User: How can a binder grip a site where exposed leucines and prolines lie among charged side chains and loop backbone? The target is 7-carboxy-7-deazaguanine synthase (QueE) from Hyperthermus butylicus.

Target: MSRSARRKTSALNTVLRVVEVFASIQGEGPFTGTYSVFVRLAGCNLRCPFCDTRYAWSLEAGKPLGVEELVEEIARYEPSLVVITGGEPLLQRHPLNSLVEGLESLGLRVQLETNGILPAPARDEQLWRVYHVVSPKDVPVRVPGAKLHPSWVDYARATGRAWFKFLVANEQHVREVAEYVAKLGIPRSRVYIMPLTPEKLDMKELLELHSRIASLAVKWRLNFSPRLHLLVQLP

Starting minibinder: GSLEELFEEFYEITYEMLEHIYKAMEAAKRGDEETAKKHIEEALKLSEKLLEIARKAGSPELEKLARHLHETIKEMKEAFEKGDFERAIELMWEIIETVFEIIDIIES

Modelled complex:
Amino acid sequence: MSRSARRKTSALNTVLRVVEVFASIQGEGPFTGTYSVFVRLAGCNLRCPFCDTRYAWSLEAGKPLGVEELVEEIARYEPSLVVITGGEPLLQRHPLNSLVEGLESLGLRVQLETNGILPAPARDEQLWRVYHVVSPKDVPVRVPGAKLHPSWVDYARATGRAWFKFLVANEQHVREVAEYVAKLGIPRSRVYIMPLTPEKLDMKELLELHSRIASLAVKWRLNFSPRLHLLVQLP
Amino acid sequence: GSLEELFEEFYEITYEMLEHIYKAMEAAKRGDEETAKKHIEEALKLSEKLLEIARKAGSPELEKLARHLHETIKEMKEAFEKGDFERAIELMWEIIETVFEIIDIIES
């Protein structure tokens, strides 16, 4: 192999701090039901009390993996979708753009999950072209420090590649979401409401909560997101 | 001017600084030296503001981290001037790790 080939590899050879890579079904949002590979990046800028991935909060929870090695690992799963999640993936933004470049070169479809505190992708970033599910944590759940960056609304309008997903427990929460998205100018077609699930629900309670929130989604003319992986007991 | 307001301002400036670091890295990757320099200079200015806020908050831990950010960004500027992109990646990770230390302190 030539020195030129080694140099090109070195220029793309950065690392990500990765907690886990696994195959499952995307259980939430617009791509619900898709056979997916999940890449969970370490480190989060929030400490949500309802977080079910607290093990990803610390950057130290992640192992350094080279971007090229990670692309090869993901490709072996033959995914229909690559879901980049975490923690908060945008805290590793530069190496994340390198991962997206590698995945796109293989024709893989990518979706990012973000709490929206850091700004939306710029036009010159690889992240500009991927799908984003933005989960603001300021309304209705009021996590401290969780302020949606306004660039996400502009990005969604310009590209059509972002959706907004809100955790709700009841109709008062849905009303708050409706007011919030109206104030920000987010169209209902881009808005998902999803059940805020307490940690210790049995299957009957989980189904009942899903039924209640789905009924509210219909009533308020919003999209409904299940937590399908919980219903079918997948990771 | 409560401590909560100072910490919120510290967060906002930290994230703005980090955004400029990432924009500098992306510009340097594509060979746009002028844009990379512009963003690294903005990141330097923001790191100086972090020092001021850390002192107002009376937090020696945040002041130490803000000083480390400032020094690391200066080294990154030098790396860009030398065209040493591999060094810039190392320094970017040092900045990212420092940002997570800041988050841990404020959220604890």
């Amino acid at each position: 192999m030539s020195r030129s080939a080694r140099r090109k590899t070195s220029a793309l050879n950065t690392v990500l701090r990765v907690v886990e890579v696994f195959a499952s079904i995307q259980g939430e949002g617009p791509f619900t039901g898709t056979y997916s590979v999940f890449v969970r990046l370490a480190g989060c800028n929030l400490r949500c009390p309802f977080c079910d991935t607290r093990y990803a909060w610390s950057l130290e929870a992640g192992k350094p993996l080279g971007v090229e090695e990670l692309v090869e690992e993901i490709a072996r799963y033959e995914p229909s979708l690559v879901v980049i999640t975490g923690g908060e993936p945008l805290l590793q933004r530069h190496p994340l753009n390198s991962l997206v470049e590698g995945l796109e070169s293989l024709g893989l479809r990518v979706q990012l999950e973000t709490n929206g505190i850091l700004p939306a992708p710029a036009r010159d970033e690889q992240l500009w072209r991927v799908y984003h599910v933005v989960s603001p944590k300021d309304v209705p759940v009021r996590v401290p420090g969780a302020k949606l960056h306004p660039s996400w609304v502009d990005y969604a309008r310009a590209t059509g590649r972002a959706w907004f997903k809100f955790l709700v427990a009841n109709e008062q929460h849905v009303r708050e979401v409706a007011e919030y998205v109206a104030k920000l100018g987010i169209p209902r077609s881009r808005v998902y409401i999803m059940p805020l699930t307490p940690e210790k629900l049995d299957m009957k309670e989980l189904l009942e909560l899903h039924s209640r929130i789905a009924s509210l989604a219909v009533k308020w003319r919003l999209n409904f997101s299940p937590r399908l992986h919980l219903l079918v007991q997948l990771p | 001017g409560s401590l909560e307001e100072l910490f919120e301002e510290f967060y906002e400036i930290t994230y703005e600084m980090l955004e400029h670091i990432y924009k500098a890295m992306e510009a340097a990757k594509r060979g746009d030296e002028e844009t990379a320099k512009k963003h690294i200079e903005e990141a330097l200015k923001l790191s100086e503001k972090l020092l001021e806020i850390a002192r107002k908050a009376g937090s020696p831990e945040l002041e130490k981290l803000a000083r480390h950010l400032h020094e690391t960004i200066k080294e990154m500027k030098e790396a860009f001037e030398k065209g040493d992109f591999e060094r810039a990646i190392e320094l970017m990770w040092e900045i990212i790790e420092t940002v997570f230390e800041i988050i841990d302190i404020i959220e604890s």

Expert: It has to cover the greasy patches while leaving polar groups a partner or access to water. The structures and binding effects described here, however plausible, are computed rather than measured. Each trial modifies the best design so far, the incumbent.

User: The first trial pairs Y11L in helix 1 with D104W in helix 4. Tyr11 has no stable target contact, while Asp104 forms a salt bridge with target Arg47. What happens?

Expert: Predicted affinity decreases sharply, and the starting design stays. No reliable binding arrangement emerges. Trading a charge pair for a bulky indole may be responsible, though the trial doesn't isolate that.

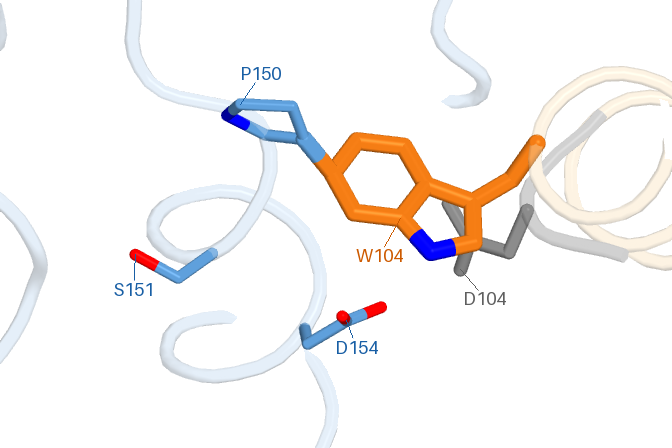
D104W near target Pro150, Ser151 and Asp154, with the old binder overlaid on the new pose (old side chain gray, new orange, target residues blue). Each close-up shows one of several predicted models, with close polar atoms joined by dashes; only those that persist from model to model count as bonds in the text.

User: What about Y11L with I89Y? In helix 4, Ile89 only grazes target Thr14.

Expert: This design is predicted to bind far more tightly and becomes the incumbent. Tyr89 rests against target Thr14 and His94 and hydrogen-bonds to the Val15 backbone, while binder Glu107 loses its packing with target Arg47. Leu11 finds no lasting partner, so tyrosine's reach and hydroxyl seem the likelier explanation, although both substitutions may contribute.

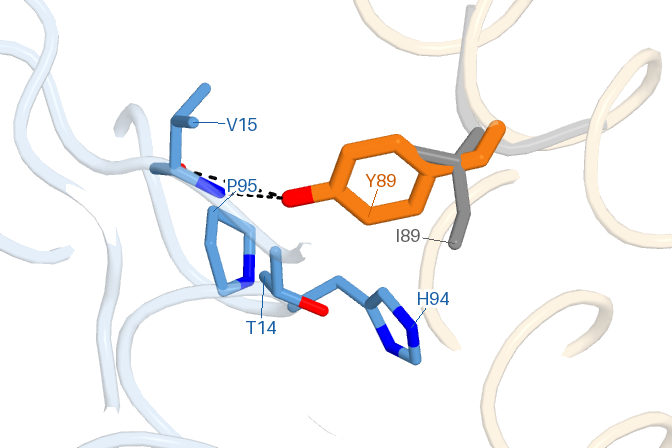
I89Y beside target Thr14, Val15, His94 and Pro95.

User: Suppose Y89I removes that tyrosine, and I96L replaces a helix 4 isoleucine that just brushes target Leu91?

Expert: The predicted effect is negative, so neither is kept. Leu96 packs against target Leu91, but Ile89 contacts only target Asn13. The added packing perhaps cannot repay the lost ring and hydrogen bond.

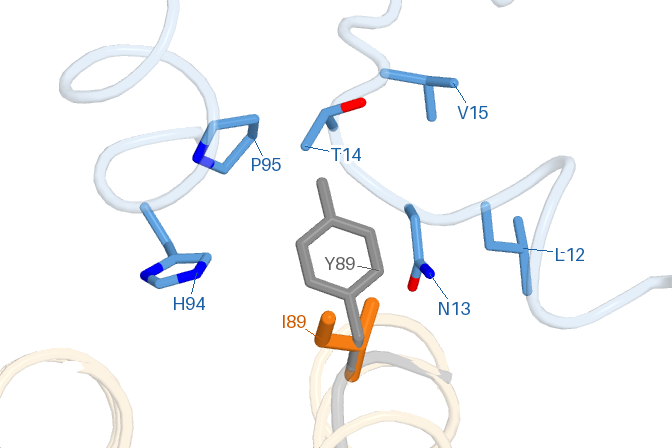
Y89I with target Asn13, Thr14, Val15 and His94.

User: And Y89I with E19Y? Glu19, in helix 1, lies against target Pro119.

Expert: The pair is predicted to bind far worse and is dropped. The binder's placement is too uncertain for contacts to explain why.

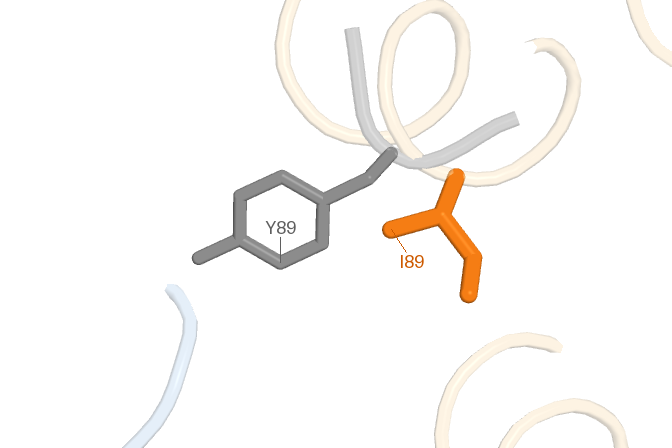
Y89I, with the old binder overlaid on the new pose.

User: How about Y89I with F100W? Phe100, in helix 4, nestles among target Gly43, Cys44, Leu59 and Leu91.

Expert: Predicted affinity is much lower, and the incumbent stands. Again there is no dependable pose. Tryptophan may be too large for that patch, but its effect can't be separated from losing Tyr89.

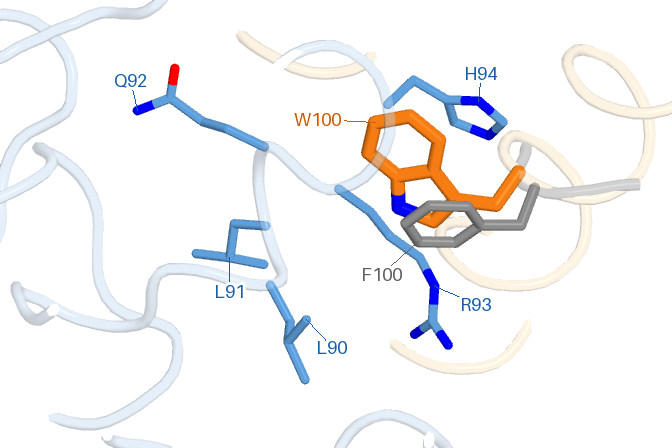
F100W near target Leu90 through His94, with the old binder overlaid on the new pose.

User: What do K23R in helix 1 and E101R in helix 4 do? Neither original residue touches the target consistently.

Expert: Predicted affinity increases slightly, and both carry forward. Arg23 forms a salt bridge with target Asp124, plausibly helped by arginine's longer reach, while Arg101 has no stable partner. Binder Glu19 now sits near the like charge of target Glu125.

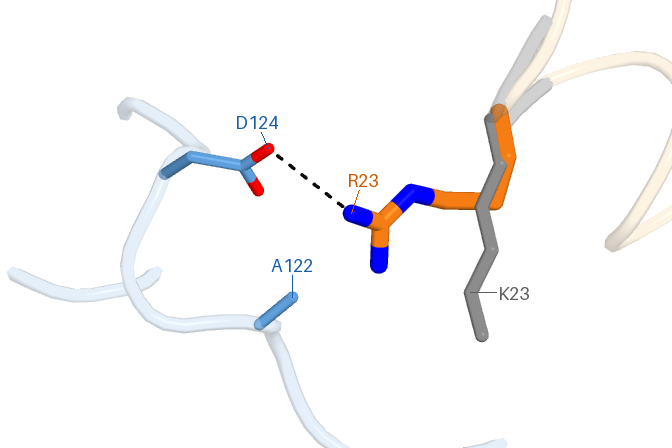
K23R beside target Ala122 and Asp124.

User: What about E107Y alone? Glu107, at the end of helix 4, skims target Asn45, Arg47 and Pro144.

Expert: Predicted affinity is essentially unchanged, so Glu107 stays. Tyr107 leans on target Arg47 and hydrogen-bonds to the Pro144 backbone. These contacts may only just offset the cost of displacing water.

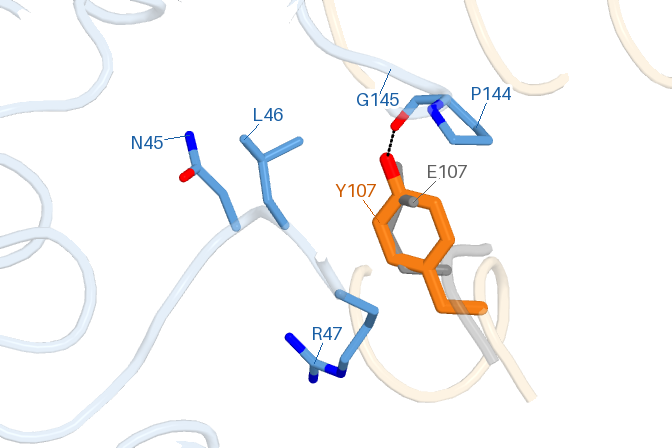
E107Y with target Asn45, Arg47 and Pro144.

User: How do E19Y and Y89I fare on this incumbent? Glu19 pairs with target Arg93, touches Pro119 and lies near Glu125. Tyr89 contacts target Asn13, Thr14, Val15 and His94.

Expert: This time the predicted effect is neutral, and neither is adopted. Tyr19 covers target Arg93 and Pro119, while Ile89 retains only target Asn13 and Thr14. A gain and a loss might cancel. The contacts don't explain why this pair fares so differently with Arg23 and Arg101 in the binder.

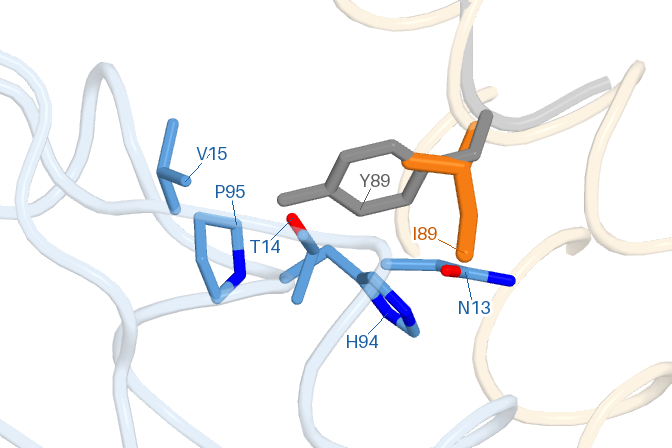
Y89I beside target Asn13, Thr14, Val15 and His94.

User: And F85Y, where the helix 4 phenylalanine makes no sustained target contact?

Expert: It is predicted to bind about equally well and isn't retained. Tyr85 scarcely reaches target Leu12, so it is probably too peripheral to matter. Elsewhere, binder Glu86 gains a salt bridge to target Arg7, while binder Arg30 loses one to target Asp124.

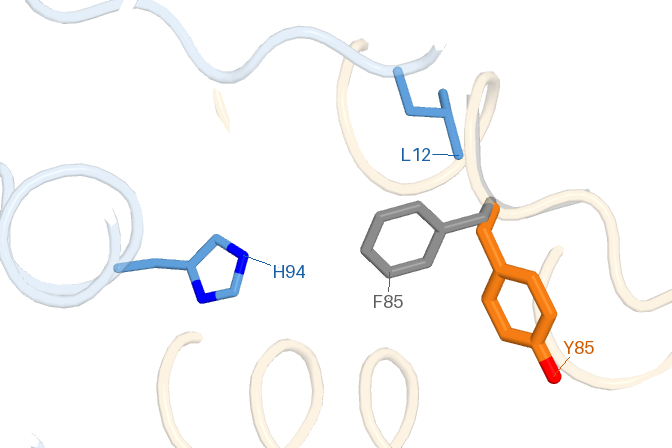
F85Y with target Leu12 and His94.

User: What if F100L replaces the ring lying against target Gly43, Cys44, Leu59 and Leu91?

Expert: Predicted affinity holds roughly level, leaving Phe100 in place. Leu100 packs only against target Leu59, suggesting that a smaller hydrophobic side chain suffices here.

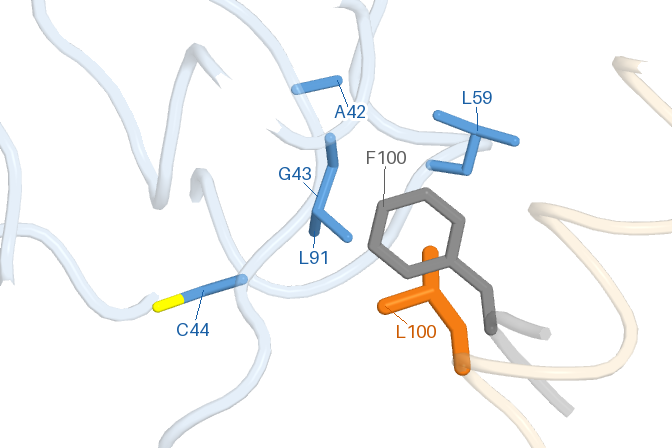
F100L among target Gly43, Cys44, Leu59 and Leu91.

User: What about E26L with E107Y? Glu26, in helix 1, hydrogen-bonds to target His94, and Glu107 still skims the target loops.

Expert: Together they are predicted to bind slightly better, making a new incumbent. Leu26 meets target Asp124, and Tyr107 lies against target Arg47. Since E107Y alone is neutral, removing negative charge near target Asp124 may help, alone or in combination.

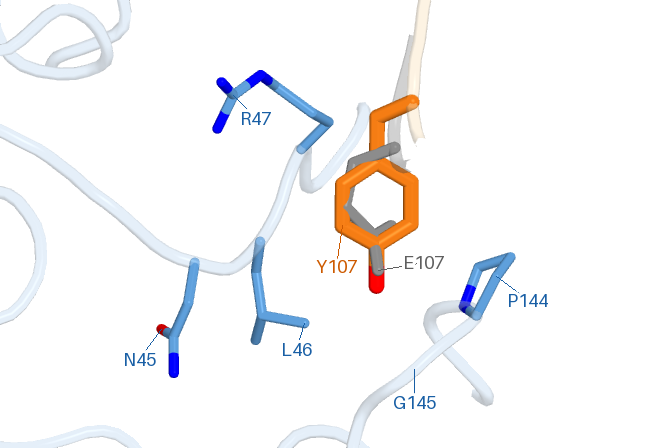
E107Y beside target Leu46, Arg47 and Pro144.

User: What follows from M25Y, L26N and W93F? In helix 1, Met25 touches target His94 and Leu26 touches target Asp124. In helix 4, Trp93 spans target Arg17, Leu59 and Gln92.

Expert: The design is predicted to bind far more weakly and is set aside. The binder shifts: Tyr25 hydrogen-bonds to target His94, Asn26 hardly reaches target Asp124 and Glu125, and Phe93 moves to target Leu12. Binder Glu19 and Arg23 lose their salt bridges. Losing the broad indole may unseat the interface, but any of the substitutions could contribute.

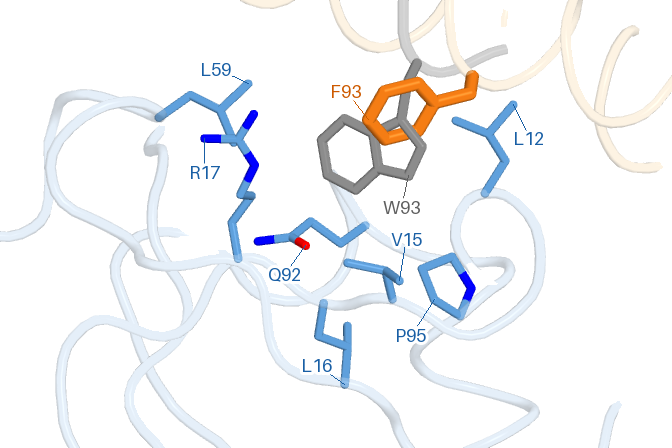
W93F with target Leu12, Arg17, Leu59 and Gln92.

User: And E19Y with F100L? Glu19 still sits by target Arg93, Pro119 and Glu125, and Phe100 by target Gly43, Cys44, Leu59 and Leu91.

Expert: Predicted affinity is slightly higher, and both join the incumbent. Tyr19 lies across target Arg93 and Pro119, Leu100 contacts target Cys44 and Leu59, and binder Tyr15 gains hydrogen bonds to target Asn45. Ring packing and relief from repulsion by target Glu125 may outweigh the lost salt bridge, though neither substitution earns sole credit.

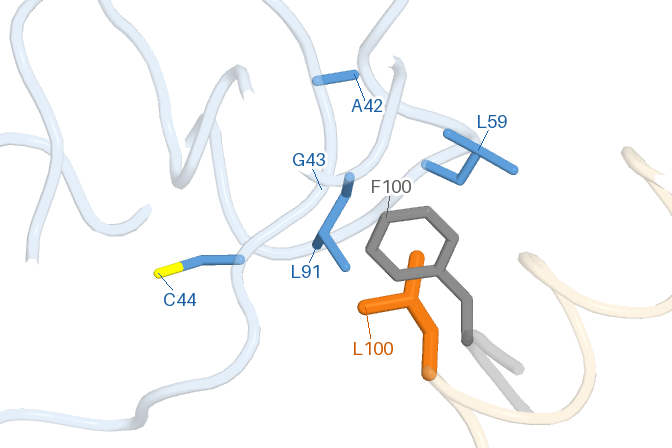
F100L beside target Gly43, Cys44, Leu59 and Leu91.

User: What does M25Q do, given that Met25 rests on target His94?

Expert: Predicted affinity hardly moves, so methionine stays. Gln25 also packs against target His94, suggesting that a flexible chain of similar length serves equally well.

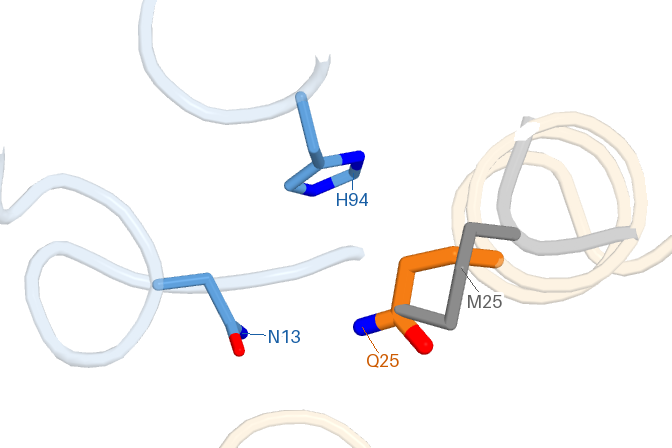
M25Q with target Asn13 and His94.

User: Which design comes out best, and what does this target want?

Expert: The best carries Y11L, E19Y, K23R, E26L, I89Y, F100L, E101R and E107Y, and is predicted to bind far better than the start, with a confidently modelled interface.

Final design: GSLEELFEEFLEITYEMLYHIYRAMLAAKRGDEETAKKHIEEALKLSEKLLEIARKAGSPELEKLARHLHETIKEMKEAFEKGDFERAYELMWEIIETVLRIIDIIYS

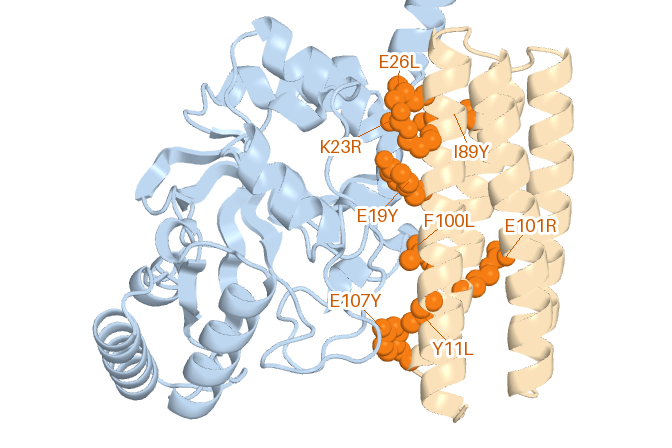
The final complex, with the target pale blue, the binder pale orange and side chains that differ from the start as orange spheres.

The predictions favor aromatic packing along helices 1 and 4, supported by hydrogen bonds and charge pairs. On helix 1, Tyr15 and Tyr22 hydrogen-bond to target Asn45 and the Leu91 backbone, though neither is varied. Tyr19 covers target Arg93 and Pro119, Arg23 and Arg30 pair with target Asp124, and position 25 accepts methionine or glutamine.

On helix 4, they favor Tyr89 reaching the target Val15 backbone, Trp93 across target Arg17, Leu59 and Gln92, leucine or phenylalanine at 100, and Asp104 and Tyr107 beside target Arg47.

They argue against tryptophan at binder positions 100 or 104, shrinking Trp93 and, in most backgrounds, removing Tyr89, although each warning rests on substitutions made in combination.